# Tuning a nanobody against 5-formyltetrahydrofolate cyclo-ligase

The target is 5-formyltetrahydrofolate cyclo-ligase from an Actinomycetes bacterium: MVSRSKDTVRQQSIEARSARETSEIIAAGNAIAAHDWNMLCPGKLVTCFVAMATEPPTSQLRDQLRALGKSVALPVMQAGNTLAWGYDDDSLTQNSYGILEPNISKIDLNSASAIIIPALRVGLDGTRLGRGAGYYDRALAKLSPHSQGGPLRICLVFDDDVDDSVPSESHDAPIDVIVTPTKVTWVTT

The starting binder is a 122-residue nanobody: QVQLQESGGGLVQAGGSLRLSCAASGNIFFDSVLGWYRQAPGKERELVAGIFPGGVANYADSVKGRFTISRDNAKNTVYLQMNSLKPEDTAVYYCAVSWIPYGLSEESFKYWGQGTQVTVSS

Predicted starting complex, target first:
């Protein structure tokens, strides 16, 4: 019952995103990169991701983070829907799914200033809904909450992907900050 | 509601060719995995071919080298070109769409067509 509610929201979000104009997608990526990322990610290590065609683009954000002197980590898909990590550099290659990945490096994510996470929708209450493969839920489960010294958990979504809450389960990992093209919103509980 | 419609099935002699098409009534193919499954009578449904958002294709061993999957996201259409057909290719063929871009597991495919019959005579 709960899983069908999640799938209904996922379907609606994917359909809406697939209808978005390319110029709006590009503008969203530029606007996201224009926020004050030195304030959000004051430390030297931050994770990001390489956006899919209908996700908020991250190429300008990743360039900006590196220009601010940060090391940017990107995910590498592993068996069991788990993630390894490597540095964003000129050596990215496509995996068997067509997604750009770095060479794997030893990276201590718990020491990262922030982990920047894709989502289909986010709630103002800190709930997050992804595509359903569970990669980031597994990655976050291994990390300390930000309040206990772990990385700040930042989701990138479009402005219309924000609700009061989204379908979630009690063990789903919450987020700390919602970043959209127009807003940076800190989750308060 | 998004609907998938297959076409291009039919009766063909062994060694022949067919091209299946599947069109969607909504705009769901970007960033999605597109797949063709088949089911012969009395058998379990099996993946024939899948194509990821970036265009990388994966094939069942039994069809590799004979079948080609392709996608046209602008037309919301996925194709299966079937060459060198064999009697064991006889089945109902279904197109399917998954919004999870990271794999070909059957449970991740949320949209399914009604199926089109392919019959290969010996």

The site on the target includes a helical stretch from Asp7 to Ser18, a loop at Met52 to Thr54, a segment around Tyr97, and Arg131 to Tyr135. The nanobody meets it mainly with its three binding loops, CDR1, CDR2 and CDR3. Residues are numbered sequentially along each chain, without an antibody numbering scheme.

Every structure and binding effect here is a model prediction, and none is an experimental measurement. Each variant is built on, and compared with, the best design so far, called the working design.

## 1. What's the verdict on Asp31Val?

Very unfavourable, with much weaker predicted binding. In CDR1, Asp31 rests against the target's Met52, Ala53 and Thr54, hydrogen bonding to the backbone of the last two and to the Thr54 side chain. Valine's side chain cannot make these bonds, which probably explains why the model finds no convincing way to dock the variant.

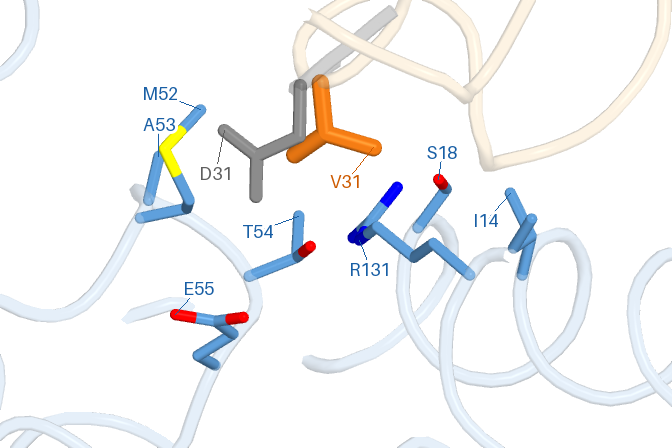
Asp31Val laid onto the earlier design's pose near target Met52, Ala53 and Thr54, with the old side chain gray, the new one orange and the target blue. In every panel, a dashed line is a polar contact in that particular model; the discussion ignores those that don't recur across predictions.

## 2. With Phe30Ile, would the binder hold the target more firmly?

Yes, the prediction is a firmer hold. Phe30, in CDR1, lies against the target's Thr54, while isoleucine reaches both Thr54 and Ser18. The binder's Ile28, Trp99 and Ile100 also gain packing against target Ile14, Arg131 and Ala133, respectively. The smaller, branched side chain may let the whole binder settle closer. Ile30 joins the working design.

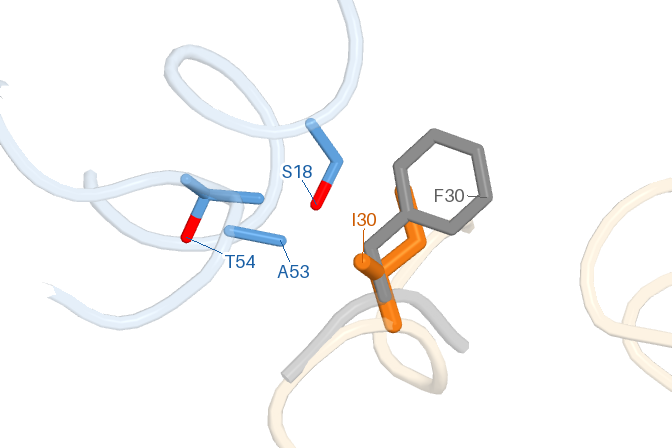
Phe30Ile beside target Ser18, Ala53 and Thr54.

## 3. What does Ser105Thr do to binding?

Nothing notable: predicted binding holds steady. Position 105 is in CDR3, but neither serine nor threonine keeps a lasting contact with the target, so the extra methyl group has little to act on. Ser105 stays.

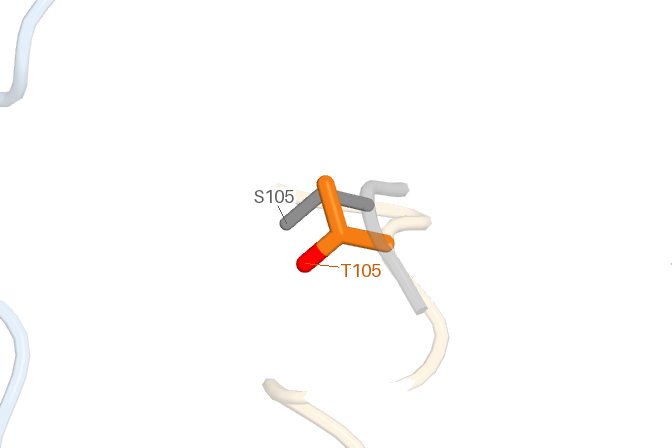
Ser105Thr, with no target residue close enough to draw.

## 4. Does Asn27Lys/Ile28Trp reduce the binder's affinity?

Yes, predicted affinity falls sharply. In CDR1, Asn27 touches the target's Ser18 and makes a backbone hydrogen bond to it, while Ile28 packs against target Ile14 and Glu15. Lys27 still touches Ser18, but the hydrogen bond shifts to Trp28, which loses the isoleucine's packing.

Further along the loop, Ile30 loses both its contacts, and Asp31 loses a salt bridge to target Arg131. The two larger side chains seem to dislodge CDR1, though their effects cannot be separated. Neither is kept.

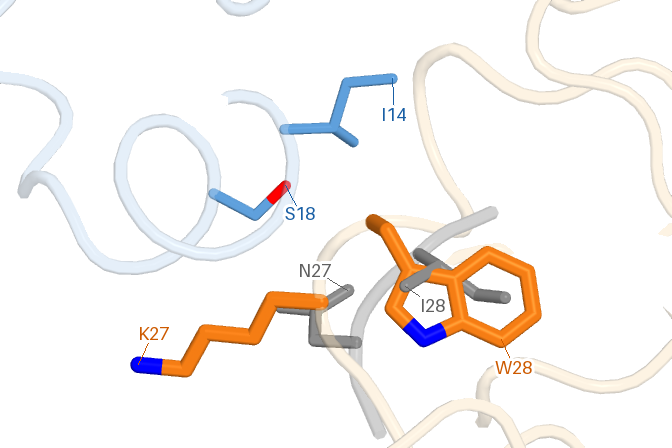
Asn27Lys/Ile28Trp near target Ile14 and Ser18, with the old binder laid onto the new pose.

## 5. What's the verdict on Gly54Leu?

Favourable: modelled binding improves. The binder's Gly54, in CDR2, only grazes target Tyr97 and Gly98. Leucine packs against Gly98, plausibly covering surface that glycine, with no side chain, leaves open. Elsewhere, the binder's Ile100 gains contact with target Arg131, while its Val56 lets go of target Ser96. Leu54 is carried forward.

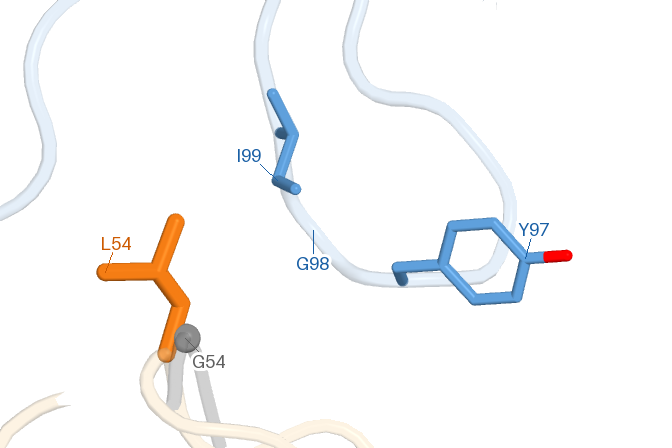
Gly54Leu beside target Tyr97, Gly98 and Ile99.

## 6. Would Pro53Leu/Tyr111Asn give a firmer hold?

No, the hold is predicted to loosen. At position 53 in CDR2, leucine touches the target's Met52 just as proline does. In CDR3, Tyr111 both packs against and hydrogen bonds to target Gln11, which the shorter asparagine hardly reaches.

The binder's Val2 and Lys110 pick up contacts with target Glu15 and Asp7, while its Val56 loses target Tyr97. Losing the tyrosine is a plausible cause, but removing proline's rigidity could matter too. Both swaps are dropped.

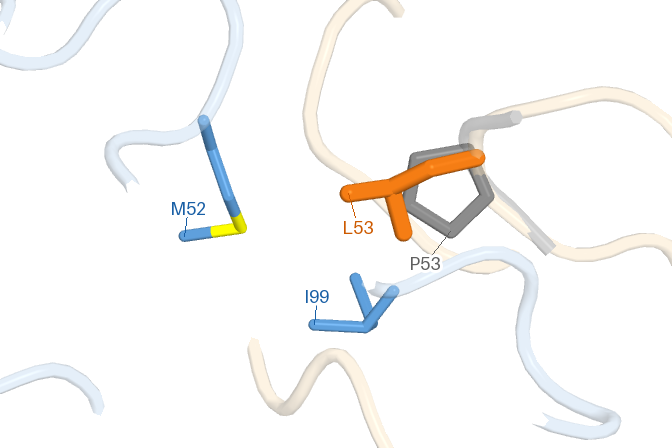
Pro53Leu beside target Met52 and Ile99.

## 7. What does Asn27Ala/Asp31Thr do to binding?

It greatly weakens predicted binding, leaving no reliable pose. In the working design, Asn27 lies against target Ser18, and Asp31 has its hydrogen bonds to target Ala53 and Thr54 plus the salt bridge to Arg131. Alanine shortens the first side chain, and threonine, though polar, cannot replace the carboxylate of the second. Either CDR1 swap could be responsible, and neither is kept.

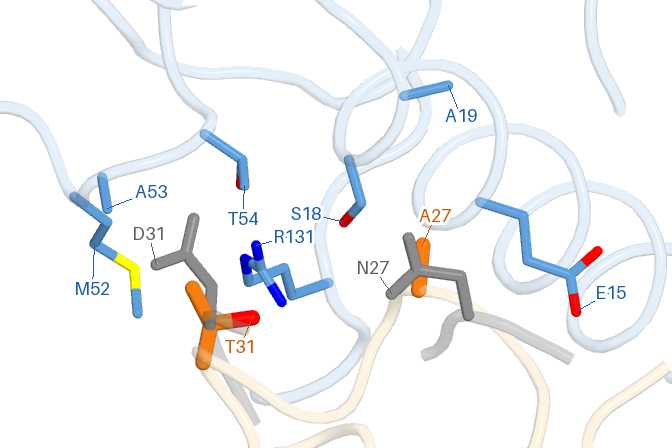
Asn27Ala/Asp31Thr near target Ser18, Met52, Ala53, Thr54 and Arg131.

## 8. Does Ser105Thr reduce affinity now that Leu54 is in place?

No, computed affinity seems steady. Once again, neither side chain at this CDR3 position stays in touch with the target. The working design keeps its serine.

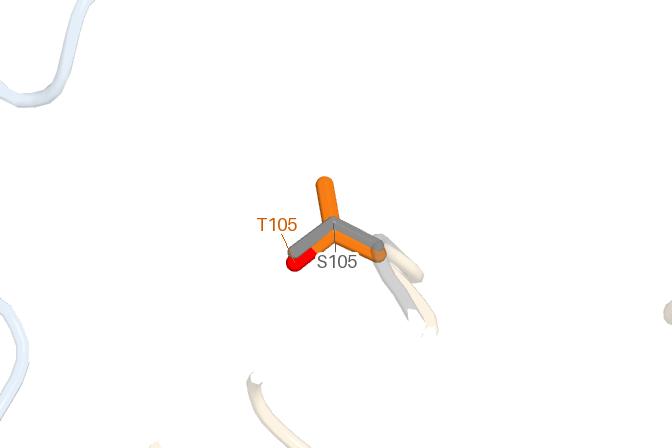
Ser105Thr, with no target residue within drawing range.

## 9. What's the verdict on Tyr102Lys?

Unfavourable, with weaker predicted binding. Tyr102, in CDR3, nestles against the target's Met77, Tyr97, Ile99 and Tyr135, a largely hydrophobic patch. Lysine gives up that packing, instead touching target Asn81 and making a backbone hydrogen bond to Tyr97.

Nearby contacts shuffle too, with the binder's Pro53 moving from target Met52 to Tyr97 and its Trp99 losing target Asp7. A charged tip probably suits this greasy patch poorly. The swap is discarded.

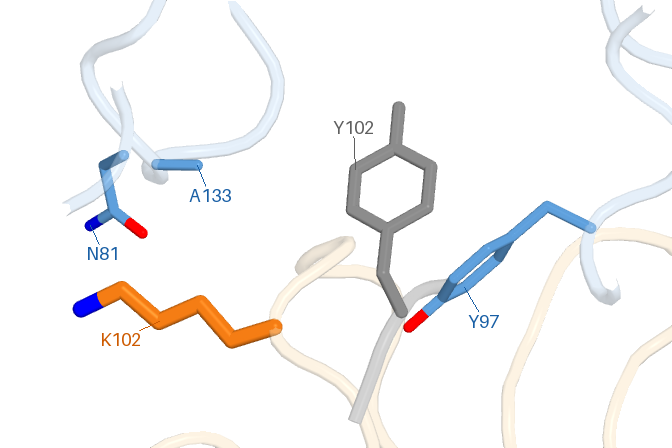
Tyr102Lys near target Asn81, Tyr97 and Ala133, with the old binder laid onto the new pose.

## 10. With Asn27Leu, would the binder hold on more firmly?

No, far less firmly according to the model, which cannot settle on a pose. Asn27 has only a modest contact with target Ser18, and that alone doesn't explain so large a drop. Leucine is similar in size but nonpolar, so the amide may help shape CDR1 or suit its polar surroundings. Asn27 stays.

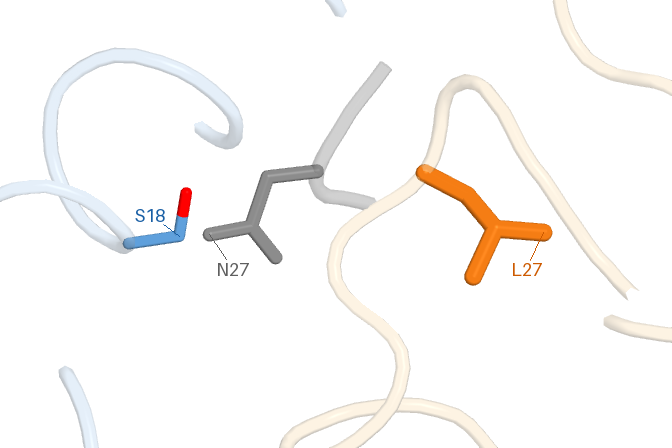
Asn27Leu beside target Ser18.

## 11. What does Trp99Ile/Tyr102Val do to binding?

It strengthens predicted binding. The binder's Trp99, in CDR3, spreads across target Asp7, Arg10, Gln11 and Ile14. Isoleucine keeps Arg10 and Ile14, adds packing against Arg131, and preserves the backbone hydrogen bond to that arginine.

Val102 retains the tyrosine's contacts with target Met77, Tyr97 and Tyr135, giving up target Ile99. In CDR1, Ile28 loses target Glu15.

The shorter side chains touch less of the target, so the gain may come from a snugger fit. Valine also stays hydrophobic where lysine brought a charge. Neither swap can be credited alone, and both enter the working design.

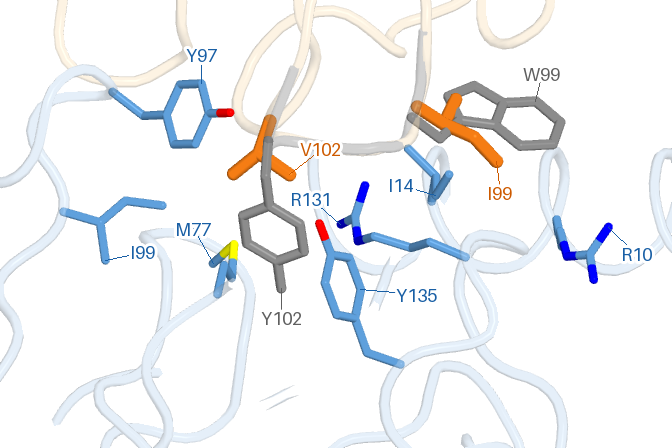
Trp99Ile/Tyr102Val among target Arg10, Ile14, Met77, Tyr97, Arg131 and Tyr135.

## 12. Does Asp31Leu reduce the binder's affinity?

Yes, predicted affinity drops steeply, and no dependable pose emerges. Leucine roughly matches aspartate's shape but cannot accept hydrogen bonds from target Ala53 and Thr54. Together with the valine result, this suggests that the target loop needs a polar partner and that filling the space is not enough. Asp31 remains.

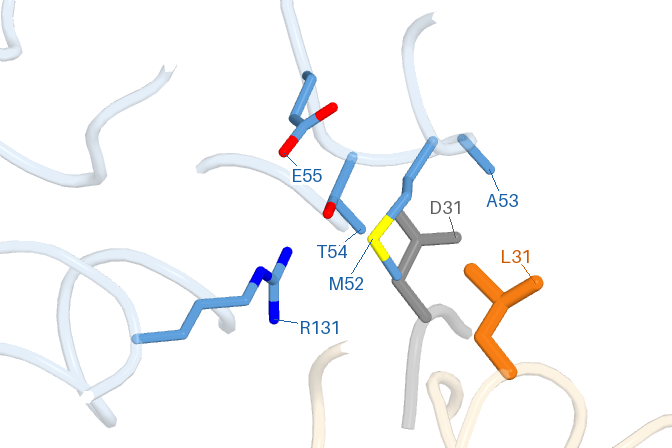
Asp31Leu near target Met52, Ala53, Thr54 and Arg131.

## 13. What's the verdict on Ile99Ala?

Strongly unfavourable, with much weaker modelled binding. Alanine at this CDR3 position keeps the backbone hydrogen bond to target Arg131 but loses all packing against Arg10, Ile14 and Arg131. CDR2 contacts rearrange, and the binder's Val2 loses a backbone hydrogen bond to target Gln11.

Tryptophan and isoleucine can both reach Ile14 and the hydrocarbon stem of Arg10, whereas a lone methyl group likely leaves a gap. The binder keeps Ile99.

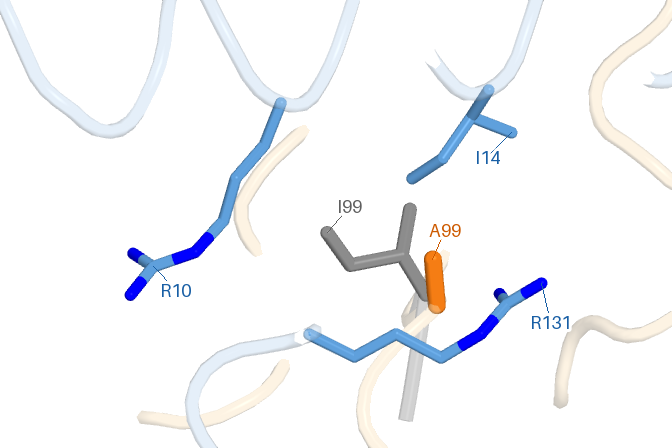
Ile99Ala beside target Arg10, Ile14 and Arg131.

## 14. Would Ile30Lys make the binder hold on more firmly?

No, the predicted hold is far weaker. Lysine still touches target Thr54 but loses Ser18, and the binder's Val2 loses its hydrogen bond to target Gln11. The original phenylalanine also lacks the Ser18 contact, so that loss may be only part of the story. Placing a charge where nonpolar side chains have been sitting is a likely further cost. Ile30 stays.

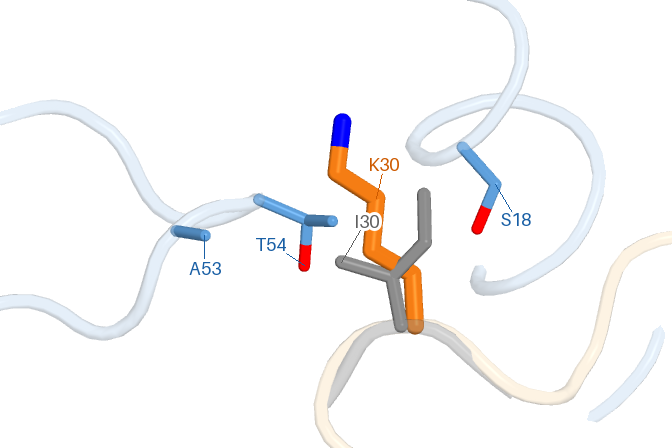
Ile30Lys beside target Ser18, Ala53 and Thr54.

## 15. What does Ile100Ser do to binding?

It weakens predicted binding. Ile100, in CDR3, covers the target's Gly132 and Ala133, while serine merely brushes Arg131 and Ala133. Glycine and alanine offer little side chain of their own, so the binder probably has to supply the bulk. Ile100 is retained.

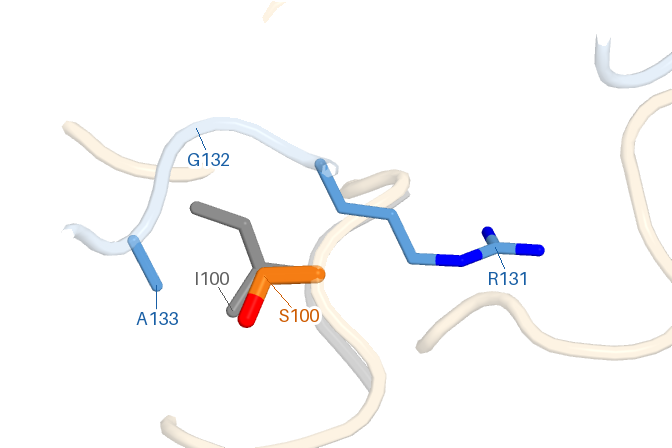
Ile100Ser beside target Arg131, Gly132 and Ala133.

## 16. Does Asn27Asp/Tyr111Gln reduce the binder's affinity?

Yes, predicted affinity falls a long way, and the model cannot place the binder with confidence. The pair alters CDR1's contact with target Ser18 and CDR3's contact with target Gln11. Aspartate keeps asparagine's shape but adds a negative charge that might clash with target Glu15, while glutamine removes the tyrosine ring. The blame cannot be divided, and neither swap is kept.

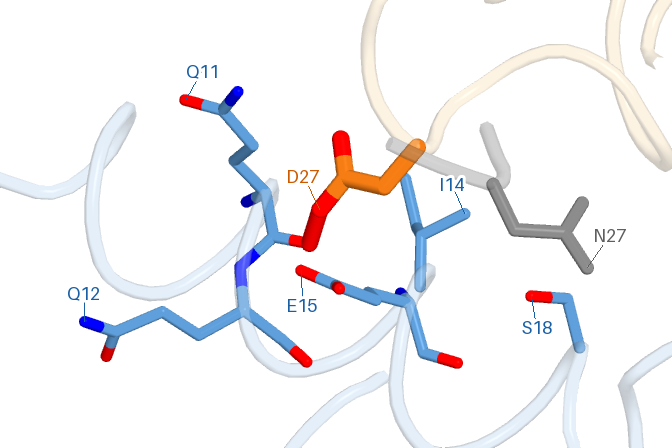
Asn27Asp near target Gln11, Ile14, Glu15 and Ser18.

## The resulting design

The best design is variant 11, carrying Phe30Ile/Gly54Leu/Trp99Ile/Tyr102Val. It is predicted to bind far better than the starting nanobody, with a confidently modelled interface.

Its sequence is: QVQLQESGGGLVQAGGSLRLSCAASGNIFIDSVLGWYRQAPGKERELVAGIFPLGVANYADSVKGRFTISRDNAKNTVYLQMNSLKPEDTAVYYCAVSIIPVGLSEESFKYWGQGTQVTVSS

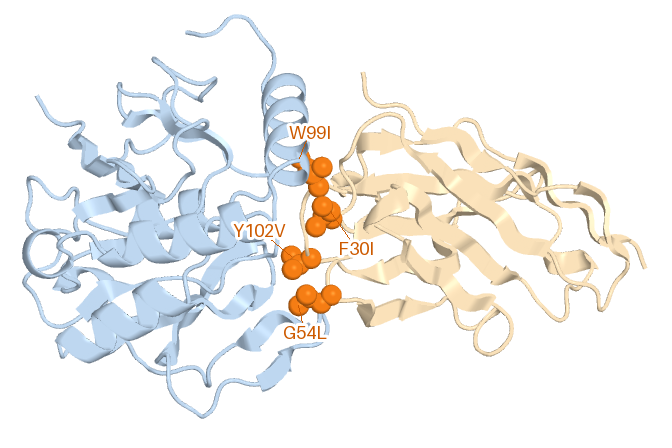
The whole final complex, with the target pale blue, the binder pale orange and the side chains that differ from the start as orange spheres.

## What this target wants from a binder

The predictions favour keeping two polar residues in CDR1. Asp31 hydrogen bonds to target Ala53 and Thr54, and Asn27 sits at target Ser18. Every variant altering either fares far worse, though only the nonpolar swaps Asp31Val, Asp31Leu and Asn27Leu are tested alone. Tyr111, against target Gln11, also looks worth keeping, but it is only ever changed alongside another residue.

Around these, the predictions favour medium-sized, branched hydrophobic side chains. The binder's Ile30 fits between target Ser18 and Thr54, and its Leu54 lies against target Gly98 and Ile99. In CDR3, Ile99 meets target Arg10, Ile14 and Arg131, Ile100 covers Gly132 and Ala133, and Val102 meets Met77, Tyr97 and Tyr135. The gain from Ile99 and Val102 is seen only as a pair.

The models argue against lysine at binder positions 30 and 102, against shrinking 99 to alanine or 100 to serine, and against the bulky Lys27/Trp28 pair. At position 105, away from the target, serine and threonine are predicted to serve about equally well.